Side-chain preferences of a nanobody against a DUF4926 protein

The target is a DUF4926 domain-containing protein from Gemmatimonadota.

Target sequence: MRYATIVEMLDYAGGHDQVVRITTTDDYQVTGIPTSVDTDPEALEVYLRPVGAEDTEIAVLLTHIKDVQIT

Starting nanobody, numbered sequentially along the chain: EVQLVESGGGLVKPGGSLRLSCAASGFTSGLHKDFWFRQAPGKEREFVSAINSGGNTEYADSVKGRFTISRDNAKNSLYLQMNSLRAEDTAVYYCVTKEELIHFAIVYWGQGTLVTVSS

The two are predicted to dock like this:
Amino acid sequence: MRYATIVEMLDYAGGHDQVVRITTTDDYQVTGIPTSVDTDPEALEVYLRPVGAEDTEIAVLLTHIKDVQIT
Amino acid sequence: EVQLVESGGGLVKPGGSLRLSCAASGFTSGLHKDFWFRQAPGKEREFVSAINSGGNTEYADSVKGRFTISRDNAKNSLYLQMNSLRAEDTAVYYCVTKEELIHFAIVYWGQGTLVTVSS
């Protein structure tokens, strides 16, 4: 999946409180609701709240994402 | 569990200075990168500055030359020196720590400290 498409899907899902499944380049999967997408060259990360985690926020490097599915 | 507590916010006139502090506790052994983010009313949170585990620093273009991030590892404290403050610097400032894991980072946020720059 192209980088621009990944960013657009994460932005869309975050704006609509939709759950996404992120697949990393090493085939790890994270499922959650995006809270912020940071495209600043010094950051390049998506922040998300994992499904089932009350107060947890995680960050995934945008360059380490190969696929995004809105679920 | 990591806990972050910010302090040093307040009301300051344009051109003034403030020094923000962040006390951190509860770290497990590991690498982490520390940040200052800010959020003005009605806006998305914005990157301000970062310092990595090796001490290398990064700044948003809007604050370069005015703000300085520093860390005292012996005190588990993070600082932001803010000089030449402007009205557009008005925001809630957050101390943020990312604890690196294999596939993602765990992100810890402080509660925030309000900085108001106004005549």

All structures and binding effects described here are predictions, not measurements.

1. H103I changes a CDR3 histidine that hydrogen-bonds to target D26 and rests against target Y28. The mutation is expected to reduce affinity greatly, so the starting nanobody remains the parent sequence. No reliable binding arrangement emerges. Isoleucine offers neither a polar group for the aspartate nor a flat ring for the tyrosine, and either loss could matter.

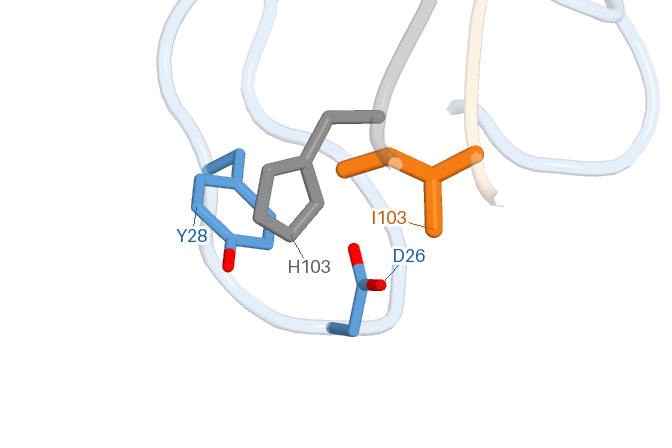
H103I beside target D26 and Y28, with the old side chain in gray, the new one in orange and target residues in blue. Each close-up shows one of several predicted models, with close polar atoms joined by dashes; the discussion ignores those that don't recur across predictions.

2. H103Q puts an amide in place of the same ring at target D26 and Y28. This is expected to reduce affinity, and H103 stays. The variant's placement on the target is uncertain. Glutamine can still donate a hydrogen bond, which may explain why it costs less than isoleucine, but it lacks an aromatic face.

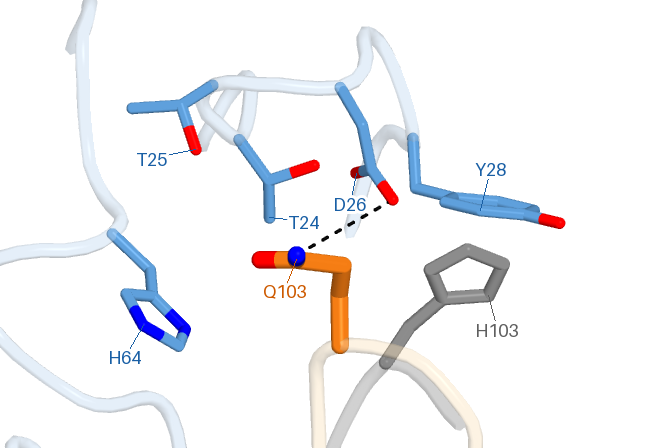
H103Q with target T24, T25, D26, Y28 and H64.

3. Y59F removes the hydroxyl from a CDR2 tyrosine that has no persistent contact with the target. Affinity is expected to stay about the same, and the parent sequence keeps Y59. Phenylalanine makes no lasting contact either, so the hydroxyl probably matters little to the interface.

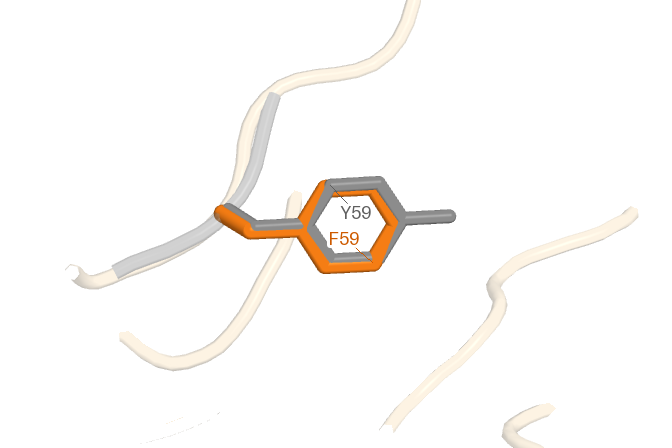
Y59F, with the old binder overlaid on the new pose and no target residue near enough to draw.

4. H103T tries a short polar side chain where histidine meets target D26 and Y28. Threonine is expected to reduce affinity sharply and is not kept. The complex cannot be modelled with confidence. Polarity alone seems insufficient: threonine has less reach than histidine or glutamine, and like isoleucine it branches close to the backbone.

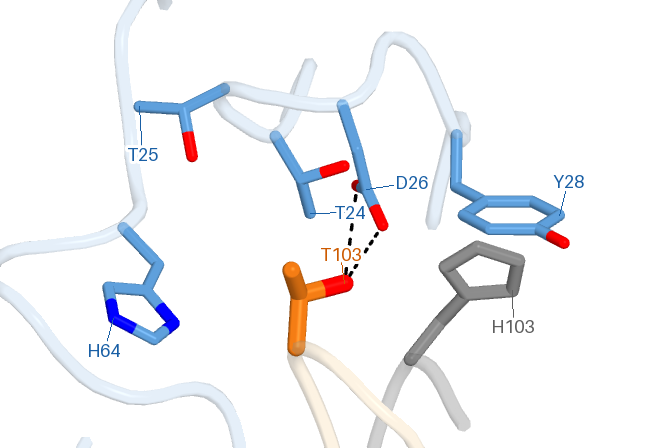
H103T near target T24, T25, D26, Y28 and H64.

5. V107I enlarges a CDR3 valine that lies against target Y47 and E57 and shares a backbone hydrogen bond with the latter. The mutation is expected to enhance affinity, and it enters the parent sequence. Isoleucine keeps these contacts, while binder K98 loses a hydrogen bond to target Y47. The extra carbon may cover the tyrosine ring and the glutamate's nonpolar stem more fully.

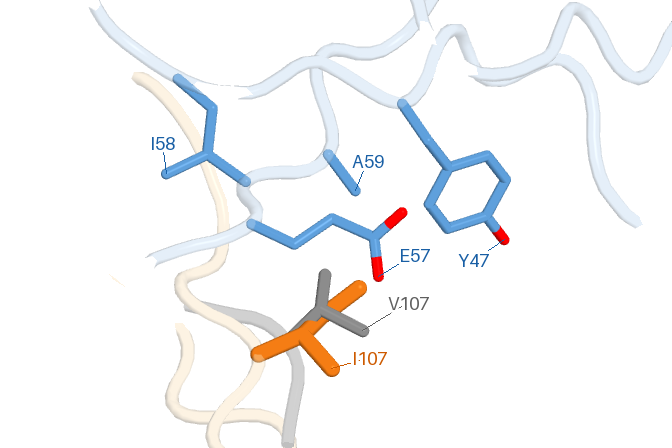
V107I with target Y47, E57, I58 and A59.

6. I106V shortens the neighboring CDR3 residue, which only grazes target T56, E57 and I58. Valine is expected to enhance affinity and is carried forward. It settles against target I58, perhaps because a smaller branched side chain lets this stretch sit more comfortably along the target strand.

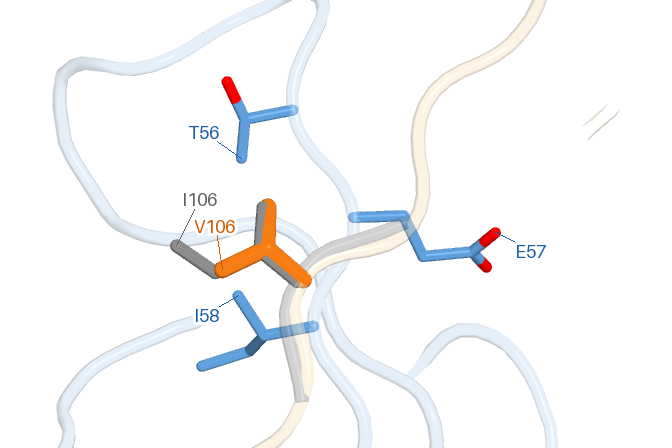
I106V alongside target T56, E57 and I58.

7. I107E introduces an acid where the binder's isoleucine covers target Y47 and E57. It is expected to reduce affinity severely, and I107 is retained. No dependable complex is predicted. A likely cause is repulsion between the two glutamates, together with lost nonpolar contact.

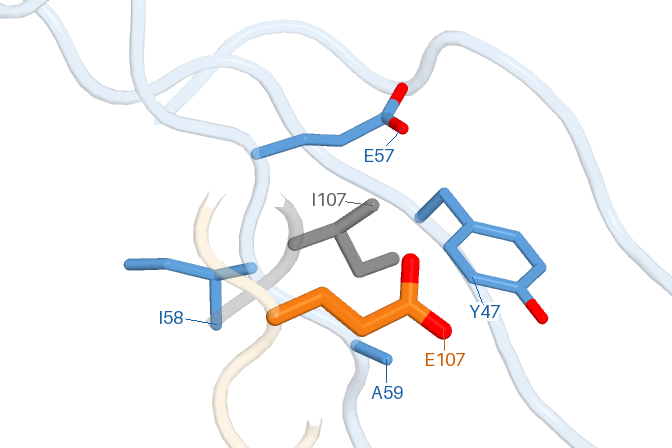
I107E with target Y47, E57, I58 and A59.

8. K98A truncates the CDR3 lysine that forms a salt bridge with target E45. A large reduction in affinity is expected, so the parent sequence stands. The binding geometry is left unresolved. Alanine has neither the charge nor the reach to pair with the glutamate, which suggests that this pairing anchors the loop.

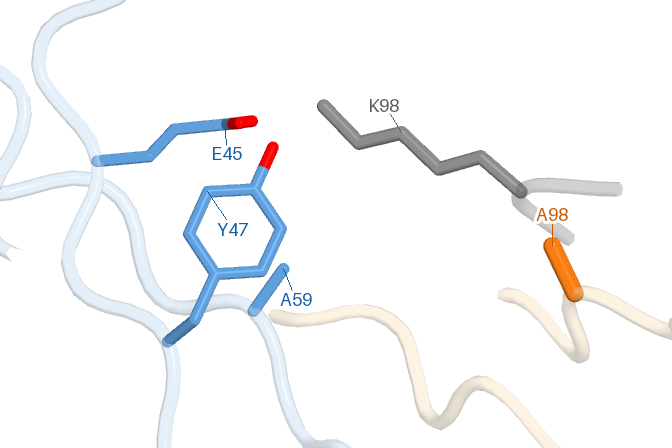
K98A near target E45, Y47 and A59.

9. K98Q replaces the same partner of target E45 with a neutral polar residue. This variant is also expected to reduce affinity greatly and is set aside. It finds no well-defined position on the target. Some length and the ability to hydrogen-bond apparently cannot stand in for positive charge.

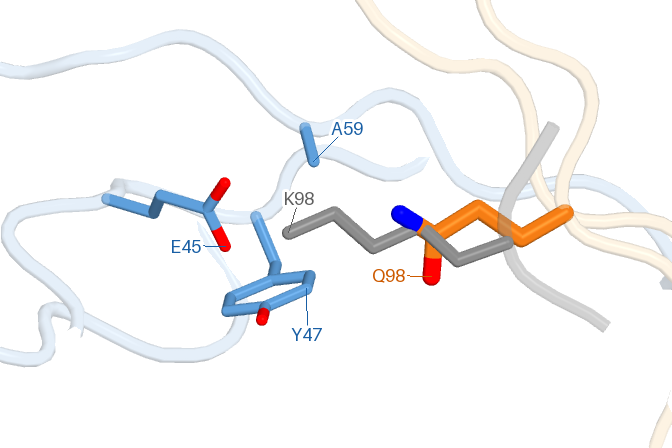
K98Q near target E45, Y47 and A59.

10. I107G removes the binder side chain that contacts target Y47 and E57. Glycine is expected to reduce affinity steeply, leaving the parent sequence unchanged. The prediction settles on no trustworthy arrangement. Besides giving up packing, glycine adds flexibility that probably makes backbone pairing with the target strand more costly.

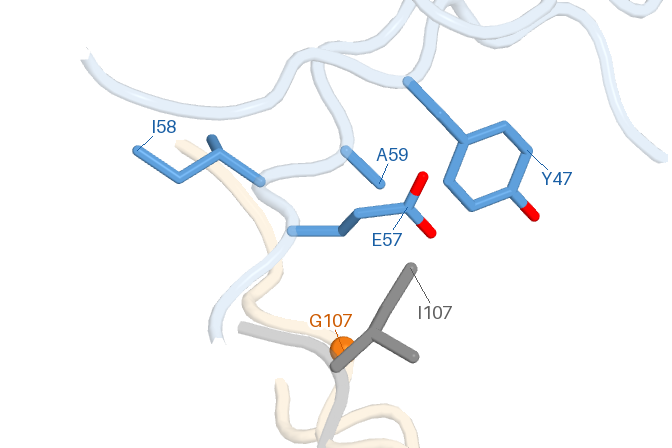
I107G with target Y47, E57, I58 and A59.

11. K98R exchanges the lysine bridging to target E45 for another positive residue. Arginine is expected to enhance affinity and joins the parent sequence. The salt bridge persists. Binder F104 now also touches target V30, and framework W109 gains packing and a backbone hydrogen bond with target D55, while binder V106 loses its contact with target I58. The longer, broader arginine may hold the charge pair while letting the loop seat differently.

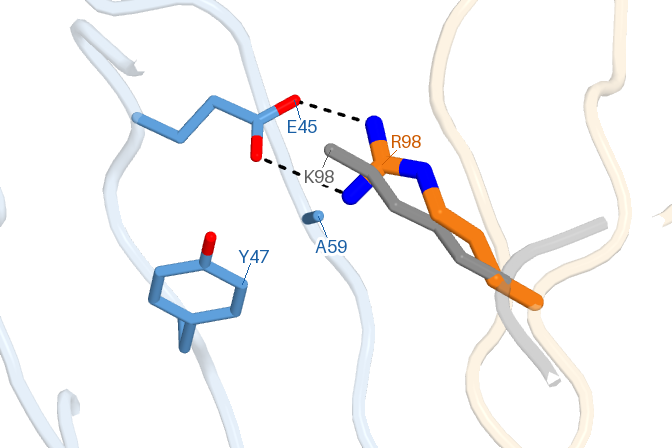
K98R with target E45, Y47 and A59.

12. I107Y places an aromatic ring where isoleucine lies against target Y47 and E57. The change is expected to reduce affinity and is not adopted. Tyrosine keeps the backbone hydrogen bond and the contact with target Y47, but its other packing partner shifts from target E57 to A59. Binder W109 also loses its hydrogen bond to target E57. The ring may be too bulky to fit without disturbing its neighbors.

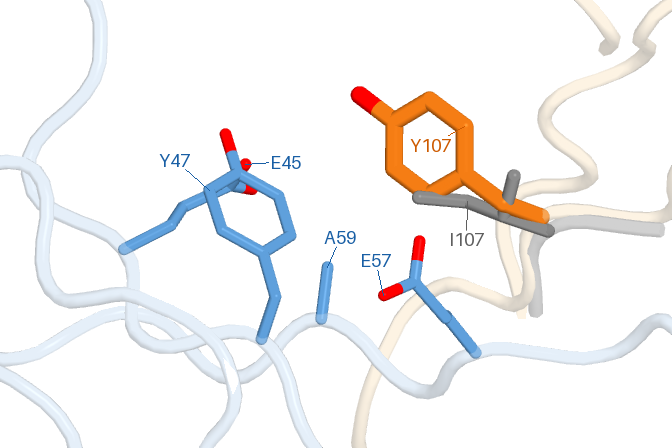
I107Y among target E45, Y47, E57 and A59.

13. I107R brings a positive charge to the same site on target Y47 and E57. Reduced affinity is expected, so isoleucine stays. Arginine preserves the existing contacts and adds a salt bridge to target E57, and both it and binder R98 hydrogen-bond to target Y47. These contacts do not explain the loss. Stripping water from a long charged chain and holding it still may cost more than the new bonds return.

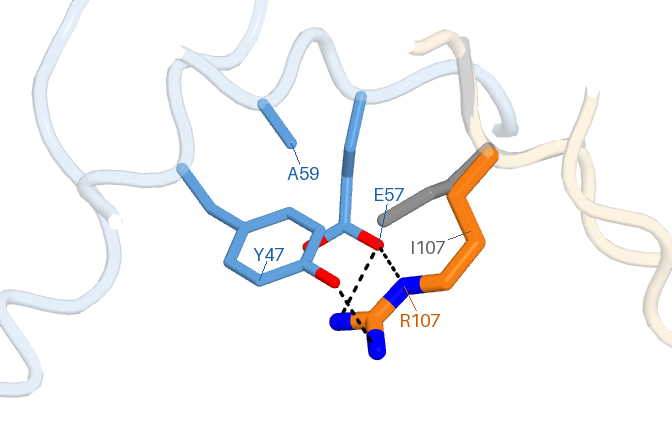
I107R with target Y47, E57 and A59.

14. A105F enlarges a CDR3 alanine whose backbone hydrogen-bonds to that of target A59. Phenylalanine is expected to reduce affinity, and the parent sequence keeps A105. The backbone bond survives and the ring meets target A59 and L61, while binder V106 regains contact with target I58. However, binder W109 loses its contacts with target D55 and its hydrogen bond to target E57. Accommodating the ring may pull that end of the interface away.

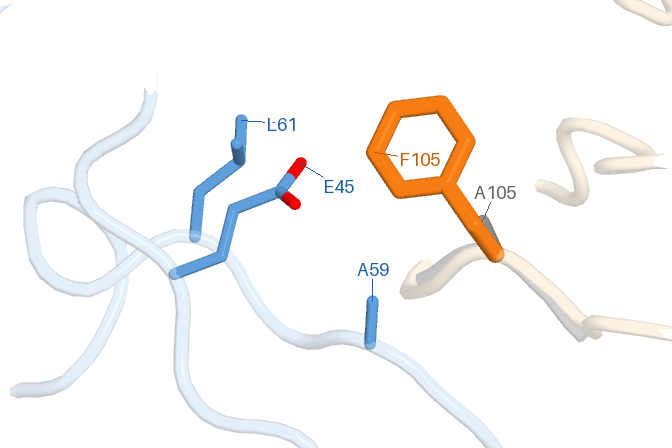
A105F beside target E45, A59 and L61.

15. R98F substitutes an aromatic ring for the binder arginine paired with target E45. It is expected to reduce affinity greatly, and R98 remains. No convincing bound structure results. Bulk and flatness seem unable to compensate for the missing charge.

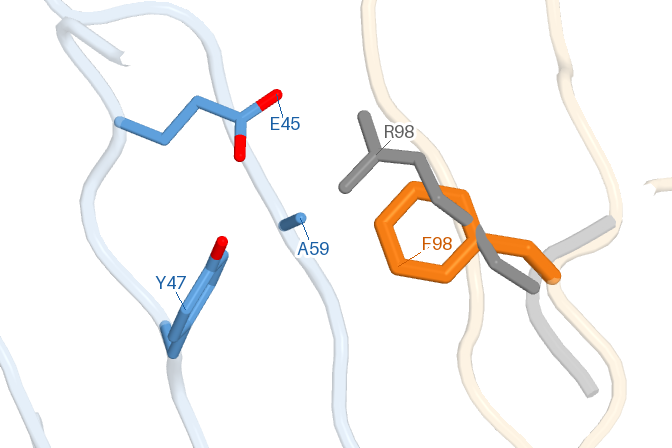
R98F near target E45, Y47 and A59.

16. R98M puts a long, flexible, uncharged chain at the salt bridge with target E45. The mutation is expected to reduce affinity sharply and is dropped. Its mode of binding is uncertain. Methionine roughly resembles lysine in shape, so this result again points to charge as the requirement.

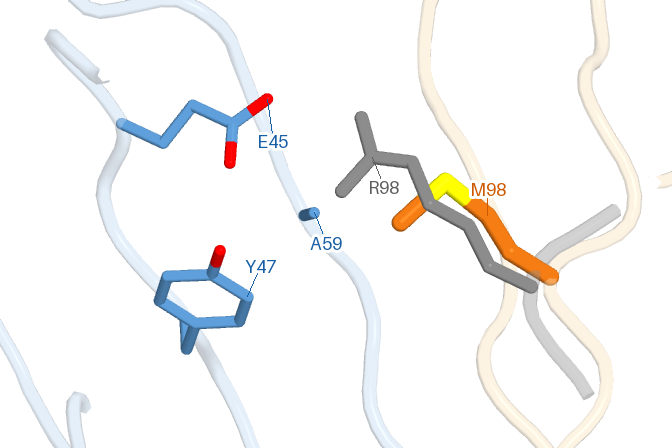
R98M near target E45, Y47 and A59.

The best design overall is variant 11, which carries K98R, I106V and V107I. Together these mutations are expected to enhance affinity greatly over the starting nanobody, and the interface is predicted with moderate confidence.

Final sequence: EVQLVESGGGLVKPGGSLRLSCAASGFTSGLHKDFWFRQAPGKEREFVSAINSGGNTEYADSVKGRFTISRDNAKNSLYLQMNSLRAEDTAVYYCVTREELIHFAVIYWGQGTLVTVSS

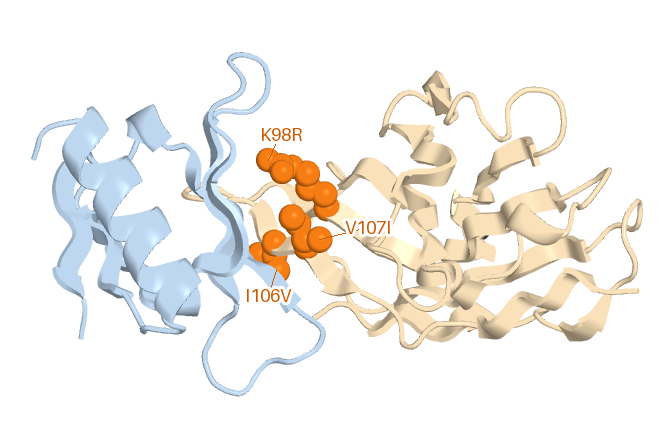
The whole final complex, with the target in pale blue, the binder in pale orange and side chains that differ from the start as orange spheres.

The predictions favor a CDR3 that runs along the target's strand, with the backbones of binder residues 105 and 107 bonded to target A59 and E57, respectively. Binder position 98 calls for a positive charge opposite target E45, with arginine preferred over lysine. At binder position 103, histidine is the best residue tried, probably because it supplies both a hydrogen bond to target D26 and a ring against target Y28.

Along the binder's paired stretch, modest nonpolar side chains are favored: alanine at 105, valine at 106 and isoleucine at 107. In the final model, binder F104 covers target Y28, V30 and I58, and binder Y108 rests on target T56. Framework W109 engages target D55 and E57, and framework Q111 hydrogen-bonds to target D55. These supporting residues are not varied, so their preferences remain unknown.

The predictions argue against a neutral residue at binder position 98, a branched replacement at 103, a bulky ring at 105, and glycine, tyrosine or either charge at 107. Added contacts alone do not ensure higher predicted affinity, so judge each mutation by its effect on the whole interface.